# Minibinder variants against Desulfovibrio MraZ

The target was the transcriptional regulator MraZ from Desulfovibrio.

Target sequence: MAGKRGKNGRDSASLQAGGKKWQIVTKDGSSCPSRRKQVAVRKLFTKSSQRSLDDKGRLMLPAAFREALTAESGGTFWLTCLYGRLVAYLPDEWDALVEELYRIPAPSPALVRFCAKVVGLAEELSCNRQGRVRIPQPLLKEAGIAVTAGAGAQVMVIGMYSRFEIWDLERFNAIDTGDVSAELAAKGLSIGL

Starting binder: HLSKEERFERRVEQHLFFIILAARLKAETARKGGEGAPEAIAQYSKALEILIKALERTIKRYQ

The predicted pose of the binder on its target:
Amino acid sequence: MAGKRGKNGRDSASLQAGGKKWQIVTKDGSSCPSRRKQVAVRKLFTKSSQRSLDDKGRLMLPAAFREALTAESGGTFWLTCLYGRLVAYLPDEWDALVEELYRIPAPSPALVRFCAKVVGLAEELSCNRQGRVRIPQPLLKEAGIAVTAGAGAQVMVIGMYSRFEIWDLERFNAIDTGDVSAELAAKGLSIGL
Amino acid sequence: HLSKEERFERRVEQHLFFIILAARLKAETARKGGEGAPEAIAQYSKALEILIKALERTIKRYQ
């Protein structure tokens, strides 16, 4: 009797639908899937540095990033392109991103194409003991990193705590944040960053 | 810790999921028709092209 409930997991019809429809209800009654679970963001990748990419697409990662990759994943990571820059994910965070993409309901044609590029261009890479990694050309092209024969390219490698990013240097330096002081003041924030 | 074979299978599964999604949405759009249907179909077809080419690269790299 109790065993006929959907608890056995091989109960038929509701496997995927049940998983998608069912939410974890917190003790305060919200339907938040343990937002933050109150997971502190892993602070593995911090600081930024300008680095050279050679004409074969090889990059020396900062030593701290190599050490973090080695400790967390044996040196492996997933690299894809988002919005004109490369983003590096630890394997567990890559899997989580893909699971989120799986759950997008009724995606627009543009969103389907976005998912196709993010997933289709992604590569699992490894850095060696010195922190060297080779970035595939399709990813460099998608990120607008123009590698010049004999000269390579300049990039900015940016720590984003649980992940890191690689930007074309000129594009990174051209980011205009504008003057946001009025918005910060209106939101009750003072500049003390 | 996934084996090399398990990593390959997961990567193939990721591509196939979005291939099937794009193909299903393309077919639904063609069946329903309406304003914007040709443009939506073209976008789904482009997504399929990207994913199929990426899957082919993945298969070659595994070999």
């Amino acid at each position: 009797m109790a065993g006929k409930r959907g608890k056995n997991g091989r109960d038929s019809a509701s496997l995927q639908a049940g998983g998608k429809k069912w939410q974890i209800v917190t003790k305060d009654g919200s339907s938040c899937p343990s937002r933050r679970k109150q997971v502190a963001v892993r602070k593995l990748f911090t600081k930024s540095s300008q680095r050279s990419l050679d004409d074969k697409g090889r990059l020396m990662l900062p030593a701290a990033f190599r050490e973090a990759l080695t400790a967390e994943s044996g040196g492996t990571f997933w690299l894809t392109c988002l919005y004109g820059r490369l983003v590096a994910y630890l394997p567990d965070e890559w899997d989580a991103l893909v699971e989120e993409l799986y759950r997008i309901p009724a995606p627009s044609p543009a969103l389907v194409r976005f998912c196709a590029k993010v997933v289709g261009l992604a590569e699992e890479l490894s850095c060696n003991r010195q922190g060297r990694v080779r970035i595939p050309q399709p990813l460099l092209k998608e990120a607008g990193i123009a590698v010049t024969a004999g000269a390579g390219a300049q990039v900015m490698v940016i720590g984003m705590y649980s992940r890191f990013e690689i930007w074309d240097l000129e594009r990174f330096n051209a980011i205009d944040t504008g003057d946001v002081s009025a918005e910060l003041a209106a939101k009750g924030l003072s500049i003390g960053l | 810790h996934l084996s090399k074979e398990e990593r390959f299978e997961r990567r193939v599964e990721q591509h196939l999921f979005f291939i099937i999604l794009a193909a299903r949405l393309k077919a639904e759009t063609a069946r329903k028709g309406g304003e914007g249907a040709p443009e939506a179909i073209a976008q789904y077809s482009k997504a399929l092209e990207i994913l199929i080419k990426a899957l082919e690269r993945t298969i070659k790299r595994y070999q």

All structures and outcomes described here were predicted by computer, and none was measured.

## F18I

The first mutant put isoleucine at F18, on the binder's first helix, where the ring had nestled among target L101, Y102, C115 and V119. It ranked worse than the start, which remained the running best. No reliable binding mode emerged, but the shorter, branched side chain probably filled this hydrophobic pocket less well.

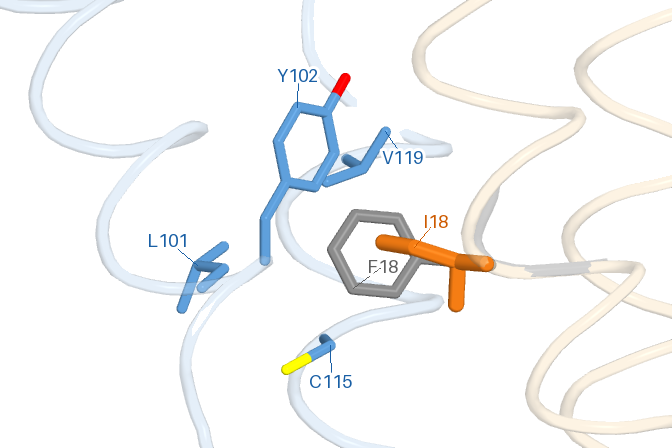
F18I overlaid on the earlier pose near target L101, Y102, C115 and V119, with the old side chain gray, the new one orange and target residues blue. Only one of the repeated predictions is pictured each time, with dashes for its possible hydrogen bonds; the description keeps to bonds found in a majority of the models.

## Y44I

Y44, on the binder's second helix, lay against target P109 and V112. Changing it to isoleucine was predicted to be harmful, so tyrosine stayed. The mutant could not be placed with confidence; isoleucine may have lacked the breadth to cover that nonpolar patch.

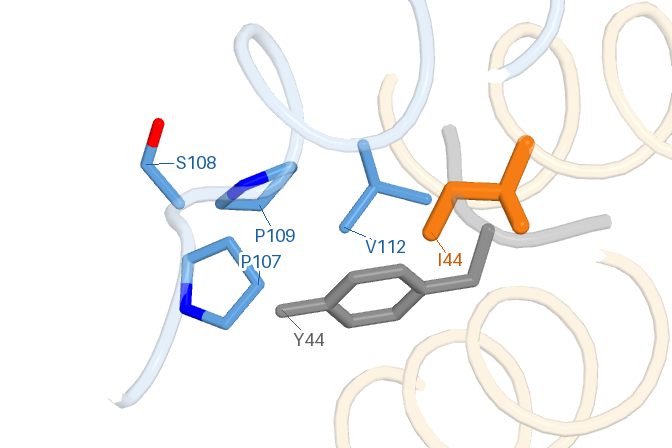
Y44I beside target P107, S108, P109 and V112.

## R11E+F17V

Two first-helix residues changed together: R11, which touched target W78 and hydrogen-bonded to the A122 backbone, and F17, which rested on target Y102. Predicted affinity fell, and neither mutation was kept. The pose was uncertain, and the cost could have come from the charge reversal, the lost ring or both.

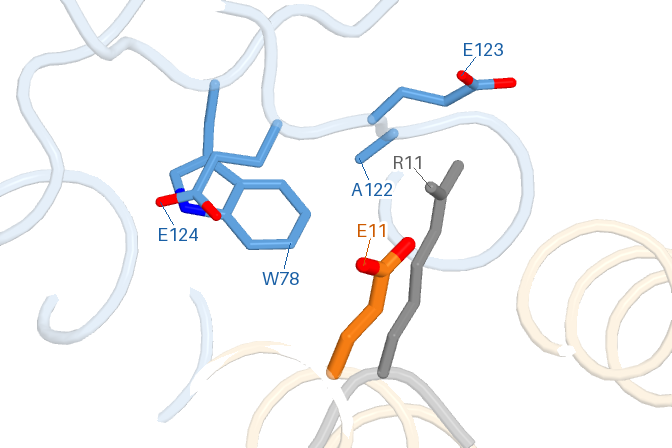
R11E with target W78, A122, E123 and E124.

## F18Y

Tyrosine added a hydroxyl to binder F18, in the pocket formed by target L101, Y102, C115 and V119. This mutant ranked far worse and was dropped. There was no dependable pose to inspect, though a snug, nonpolar site would plausibly resist both the added length and the burial of a polar group.

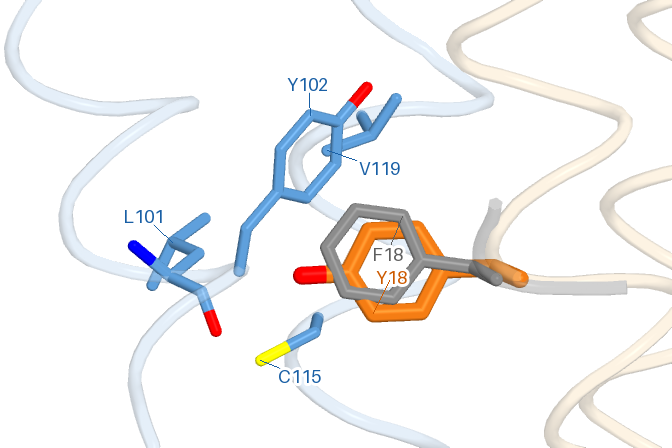
F18Y among target L101, Y102, C115 and V119.

## R61K

Near the end of the binder's second helix, lysine replaced R61, which formed a salt bridge with target E123. The mutation was predicted to boost binding and entered the running best. K61 kept the bridge and added a hydrogen bond to the backbone of target E124, suggesting that its compact charged tip fitted this strand better.

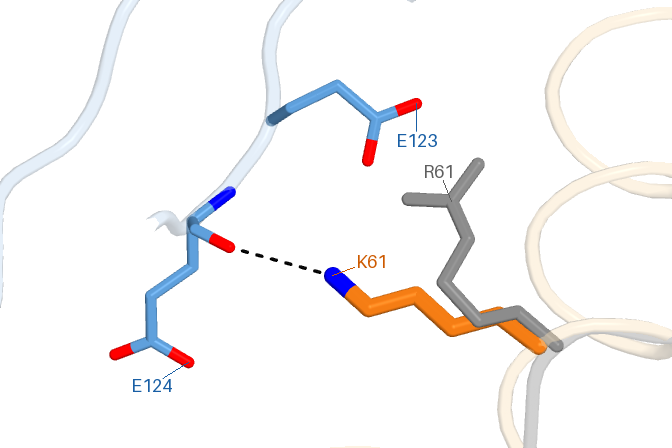
R61K next to target E123 and E124.

## R11S

In the running best, binder R11 leaned on target W78 and A122 and hydrogen-bonded to the backbones of V119 and A122. Shortening it to serine was expected to reduce affinity sharply, and the mutant was set aside. Its placement was unreliable, but serine presumably could not reach the backbone groups that arginine had held.

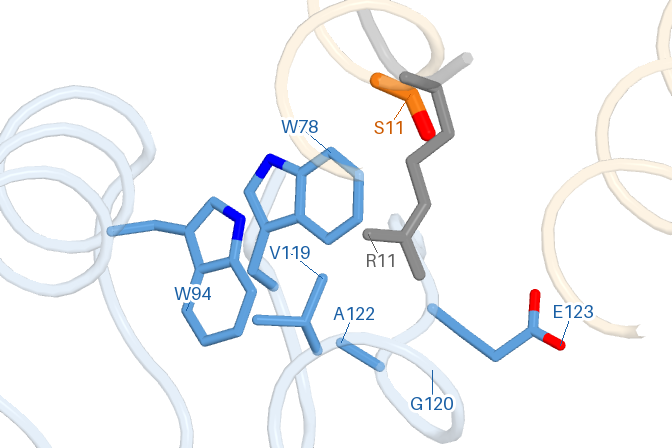
R11S with target W78, W94, V119, G120, A122 and E123.

## R11S+K46D

This mutant paired the same replacement of R11 with aspartate at second-helix K46, which lay against target R113. It ranked better than the running best, and both mutations were carried forward.

S11 only grazed target W78, while D46 stayed against R113 and formed a salt bridge with it. Binder Q14 gained a hydrogen bond to target W94, binder H15 met target V119, and binder I50 left target A116. Since R11S alone had fared badly, K46D made the difference in this background, probably by turning repulsion into attraction. Whether serine contributed anything was unresolved, because K46D was never tried alone.

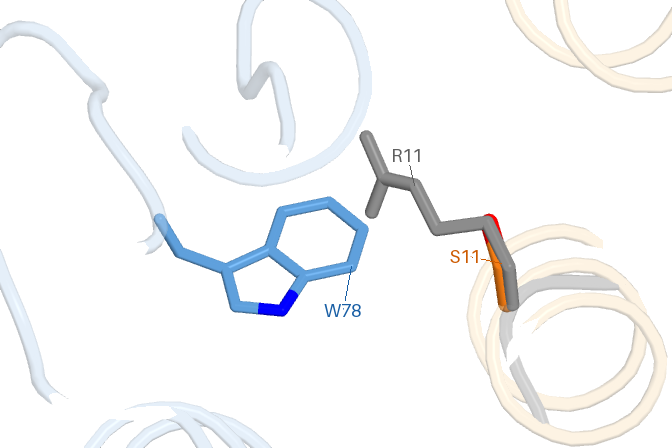
R11S near target W78, with the old binder overlaid on the new pose.

## F18L+I50R

Leucine replaced binder F18 among target L101, Y102, C115 and V119, and arginine replaced second-helix I50, which touched target K117. Predicted affinity fell steeply, leaving the running best unchanged. No trustworthy pose was found. An underfilled pocket and a positive charge beside target K117 were both plausible causes, and this mutant could not separate them.

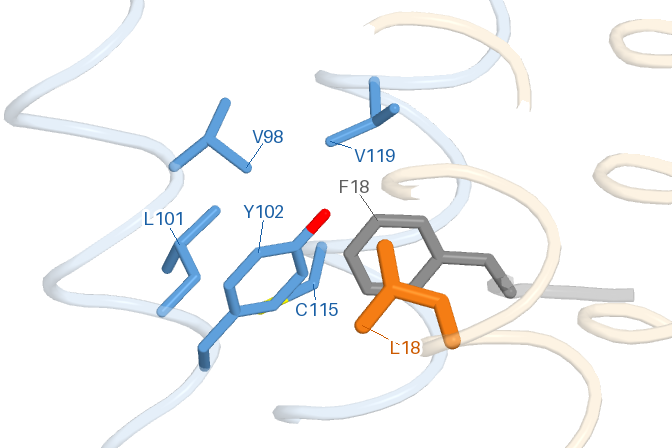
F18L amid target V98, L101, Y102, C115 and V119.

## A54G

Binder A54, on the second helix, sat against target G120, and glycine removed its methyl group. The change was predicted to be helpful and joined the running best. G54 itself made little contact, but binder I50 reached target G120, binder R57 formed a salt bridge with target E123, and binder K61 regained its hydrogen bond to the target E124 backbone. Losing the methyl may have let the helix settle closer, outweighing glycine's usual cost to helix stability.

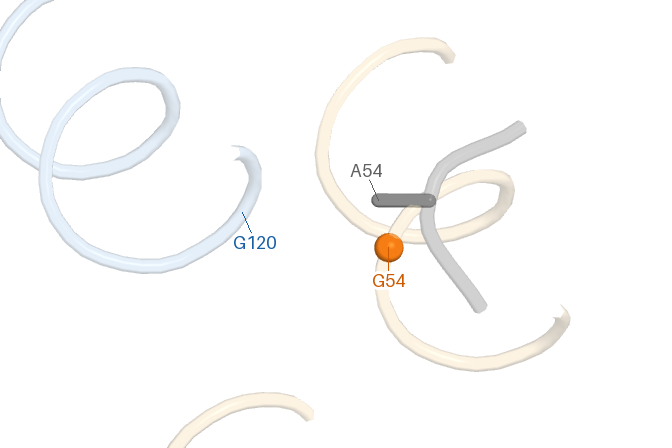
A54G opposite target G120.

## Y44M

Methionine took the place of binder Y44, which still covered target P109 and V112. The mutant ranked far worse and was discarded.

M44 touched target P109 and R113, while binder L21 and L25 now met target V112. Binder A40 and Q43 lost target P109, Q43 moved onto target R113, and binder D46 lost its salt bridge. Together with Y44I, this rearrangement suggested that the aromatic ring held this part of the interface in register.

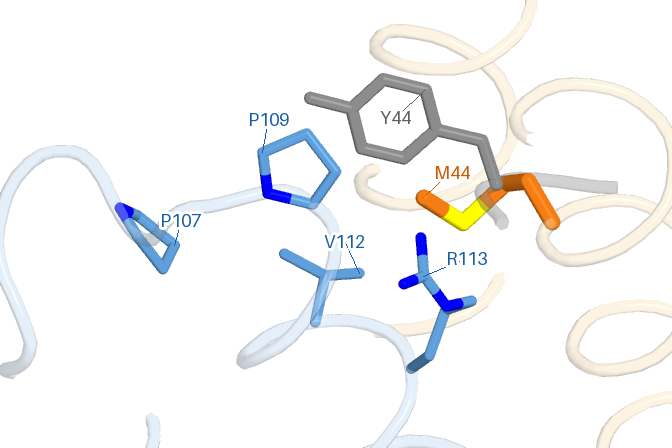
Y44M with target P107, P109, V112 and R113.

## F17I+R24L

On the binder's first helix, F17 contacted target V25 and Y102, whereas R24 had no lasting partner. Swapping them for isoleucine and leucine was predicted to be harmless but no improvement, so the pair was not adopted. I17 retained target Y102, L24 brushed target L15 and W22, and binder F18 picked up target V98. A smaller hydrophobic residue seemed adequate at position 17, at least alongside L24.

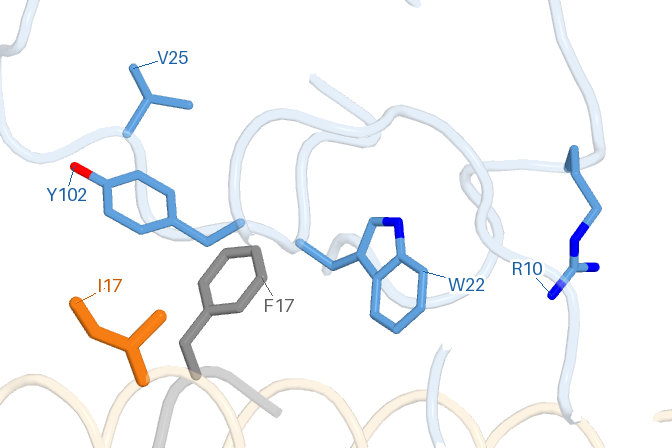
F17I near target R10, W22, V25 and Y102.

## I20N

Binder I20, a first-helix residue without a persistent target contact, became asparagine. Predicted affinity rose, making this mutant the running best. N20 had no consistent partner either, so the contacts did not explain the gain.

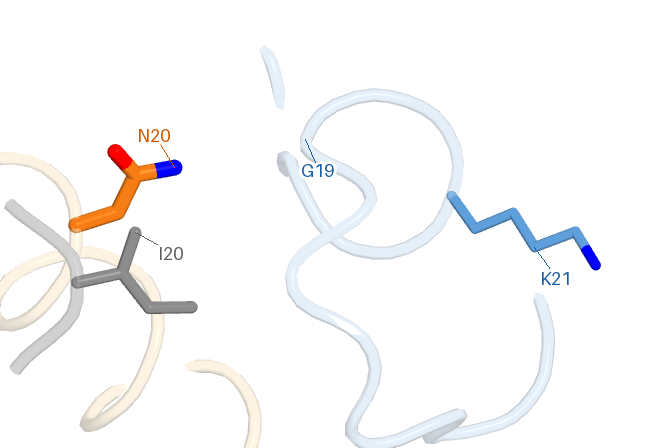
I20N with target G19 and K21.

## F17E+D46E

Glutamate replaced both binder F17, which rested on target Y102, and binder D46, which was salt-bridged to target R113. The pair was predicted to diminish binding and was not kept. Both new residues preserved those contacts, but binder Q14 lost its hydrogen bond to target W94. A charged side chain may have suited Y102 poorly, or the longer acid may have shifted the fit; neither mutation was tested alone.

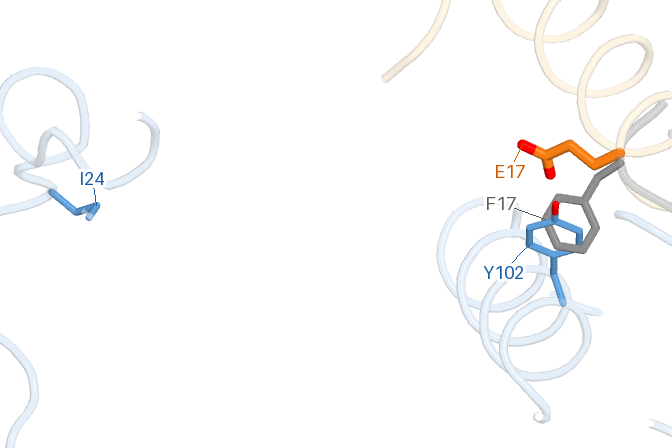
F17E beside target I24 and Y102.

## Q43E

Second-helix Q43, which lay against target P109, was changed to glutamate. Predicted affinity stayed about level, and the running best kept glutamine. E43 held on to P109 and formed a salt bridge with target R113, while binder D46 lost its close packing there. The two acids may have competed for one arginine, leaving no net gain.

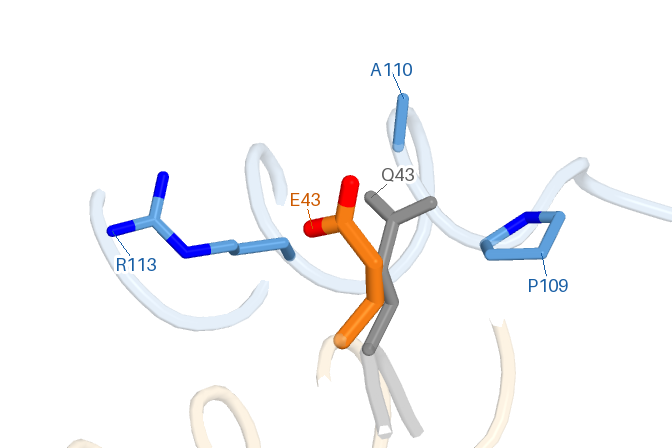
Q43E near target P109, A110 and R113.

## Q43W

Tryptophan was then placed at binder Q43, again facing target P109. The mutant ranked worse and was not retained. W43 spread across target P109, A110 and R113, so the wider contact did not account for the result. Its bulk may have been awkward at this site.

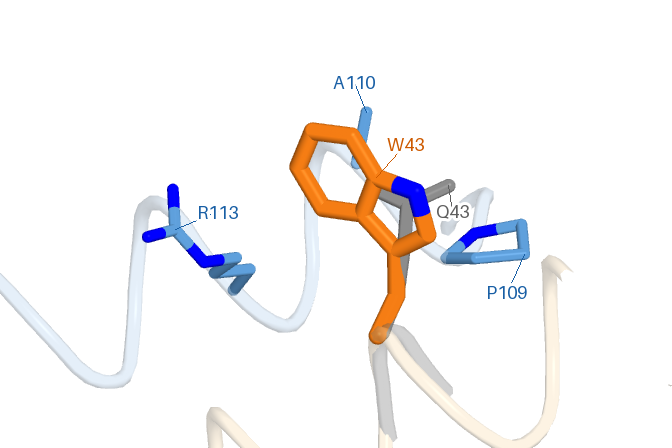
Q43W alongside target P109, A110 and R113.

## R11S+I20N+K46D+A54G+R61K

The best design overall carried these five mutations. It ranked far better than the start, and its interface was predicted with confidence.

Final binder: HLSKEERFERSVEQHLFFINLAARLKAETARKGGEGAPEAIAQYSDALEILIKGLERTIKKYQ

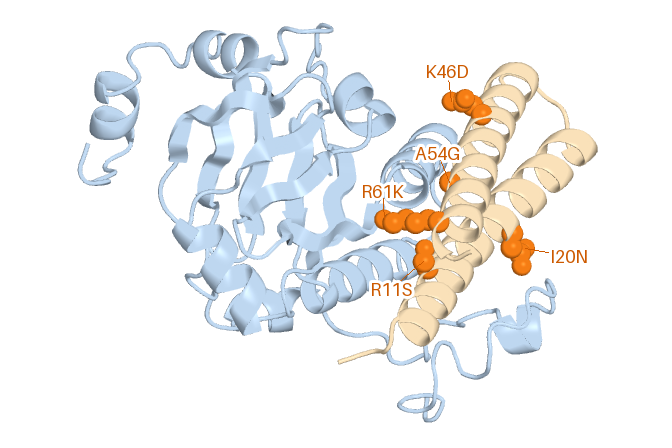
The whole final complex, with the target pale blue, the binder pale orange and side chains that differ from the start as orange spheres.

## What MraZ wanted from a binder

The predictions favored two aromatic anchors on the binder: F18 in the pocket of target L101, Y102, C115 and V119, and Y44 over target P109 and V112. Every mutant that replaced either ranked worse. Binder A47, I50 and L51 extended this nonpolar face, and glycine was preferred to alanine at position 54, opposite target G120.

Around that core, the predictions favored complementary charges: an acid at binder position 46 for target R113, and lysine at 61, alongside R57, for target E123. Binder R7 and R10 paired with target E124 and D95, and binder Q14 hydrogen-bonded to target W94 and D95, although these positions were never varied. Asparagine was preferred to isoleucine at binder position 20 for no evident reason.

The binder changes to avoid were a smaller or hydroxylated residue at 18, an aliphatic one at 44, tryptophan at 43, and removal of R11 while lysine remained at 46. Glutamate at 17 and arginine at 50 were also suspect, though each appeared only in a double mutant.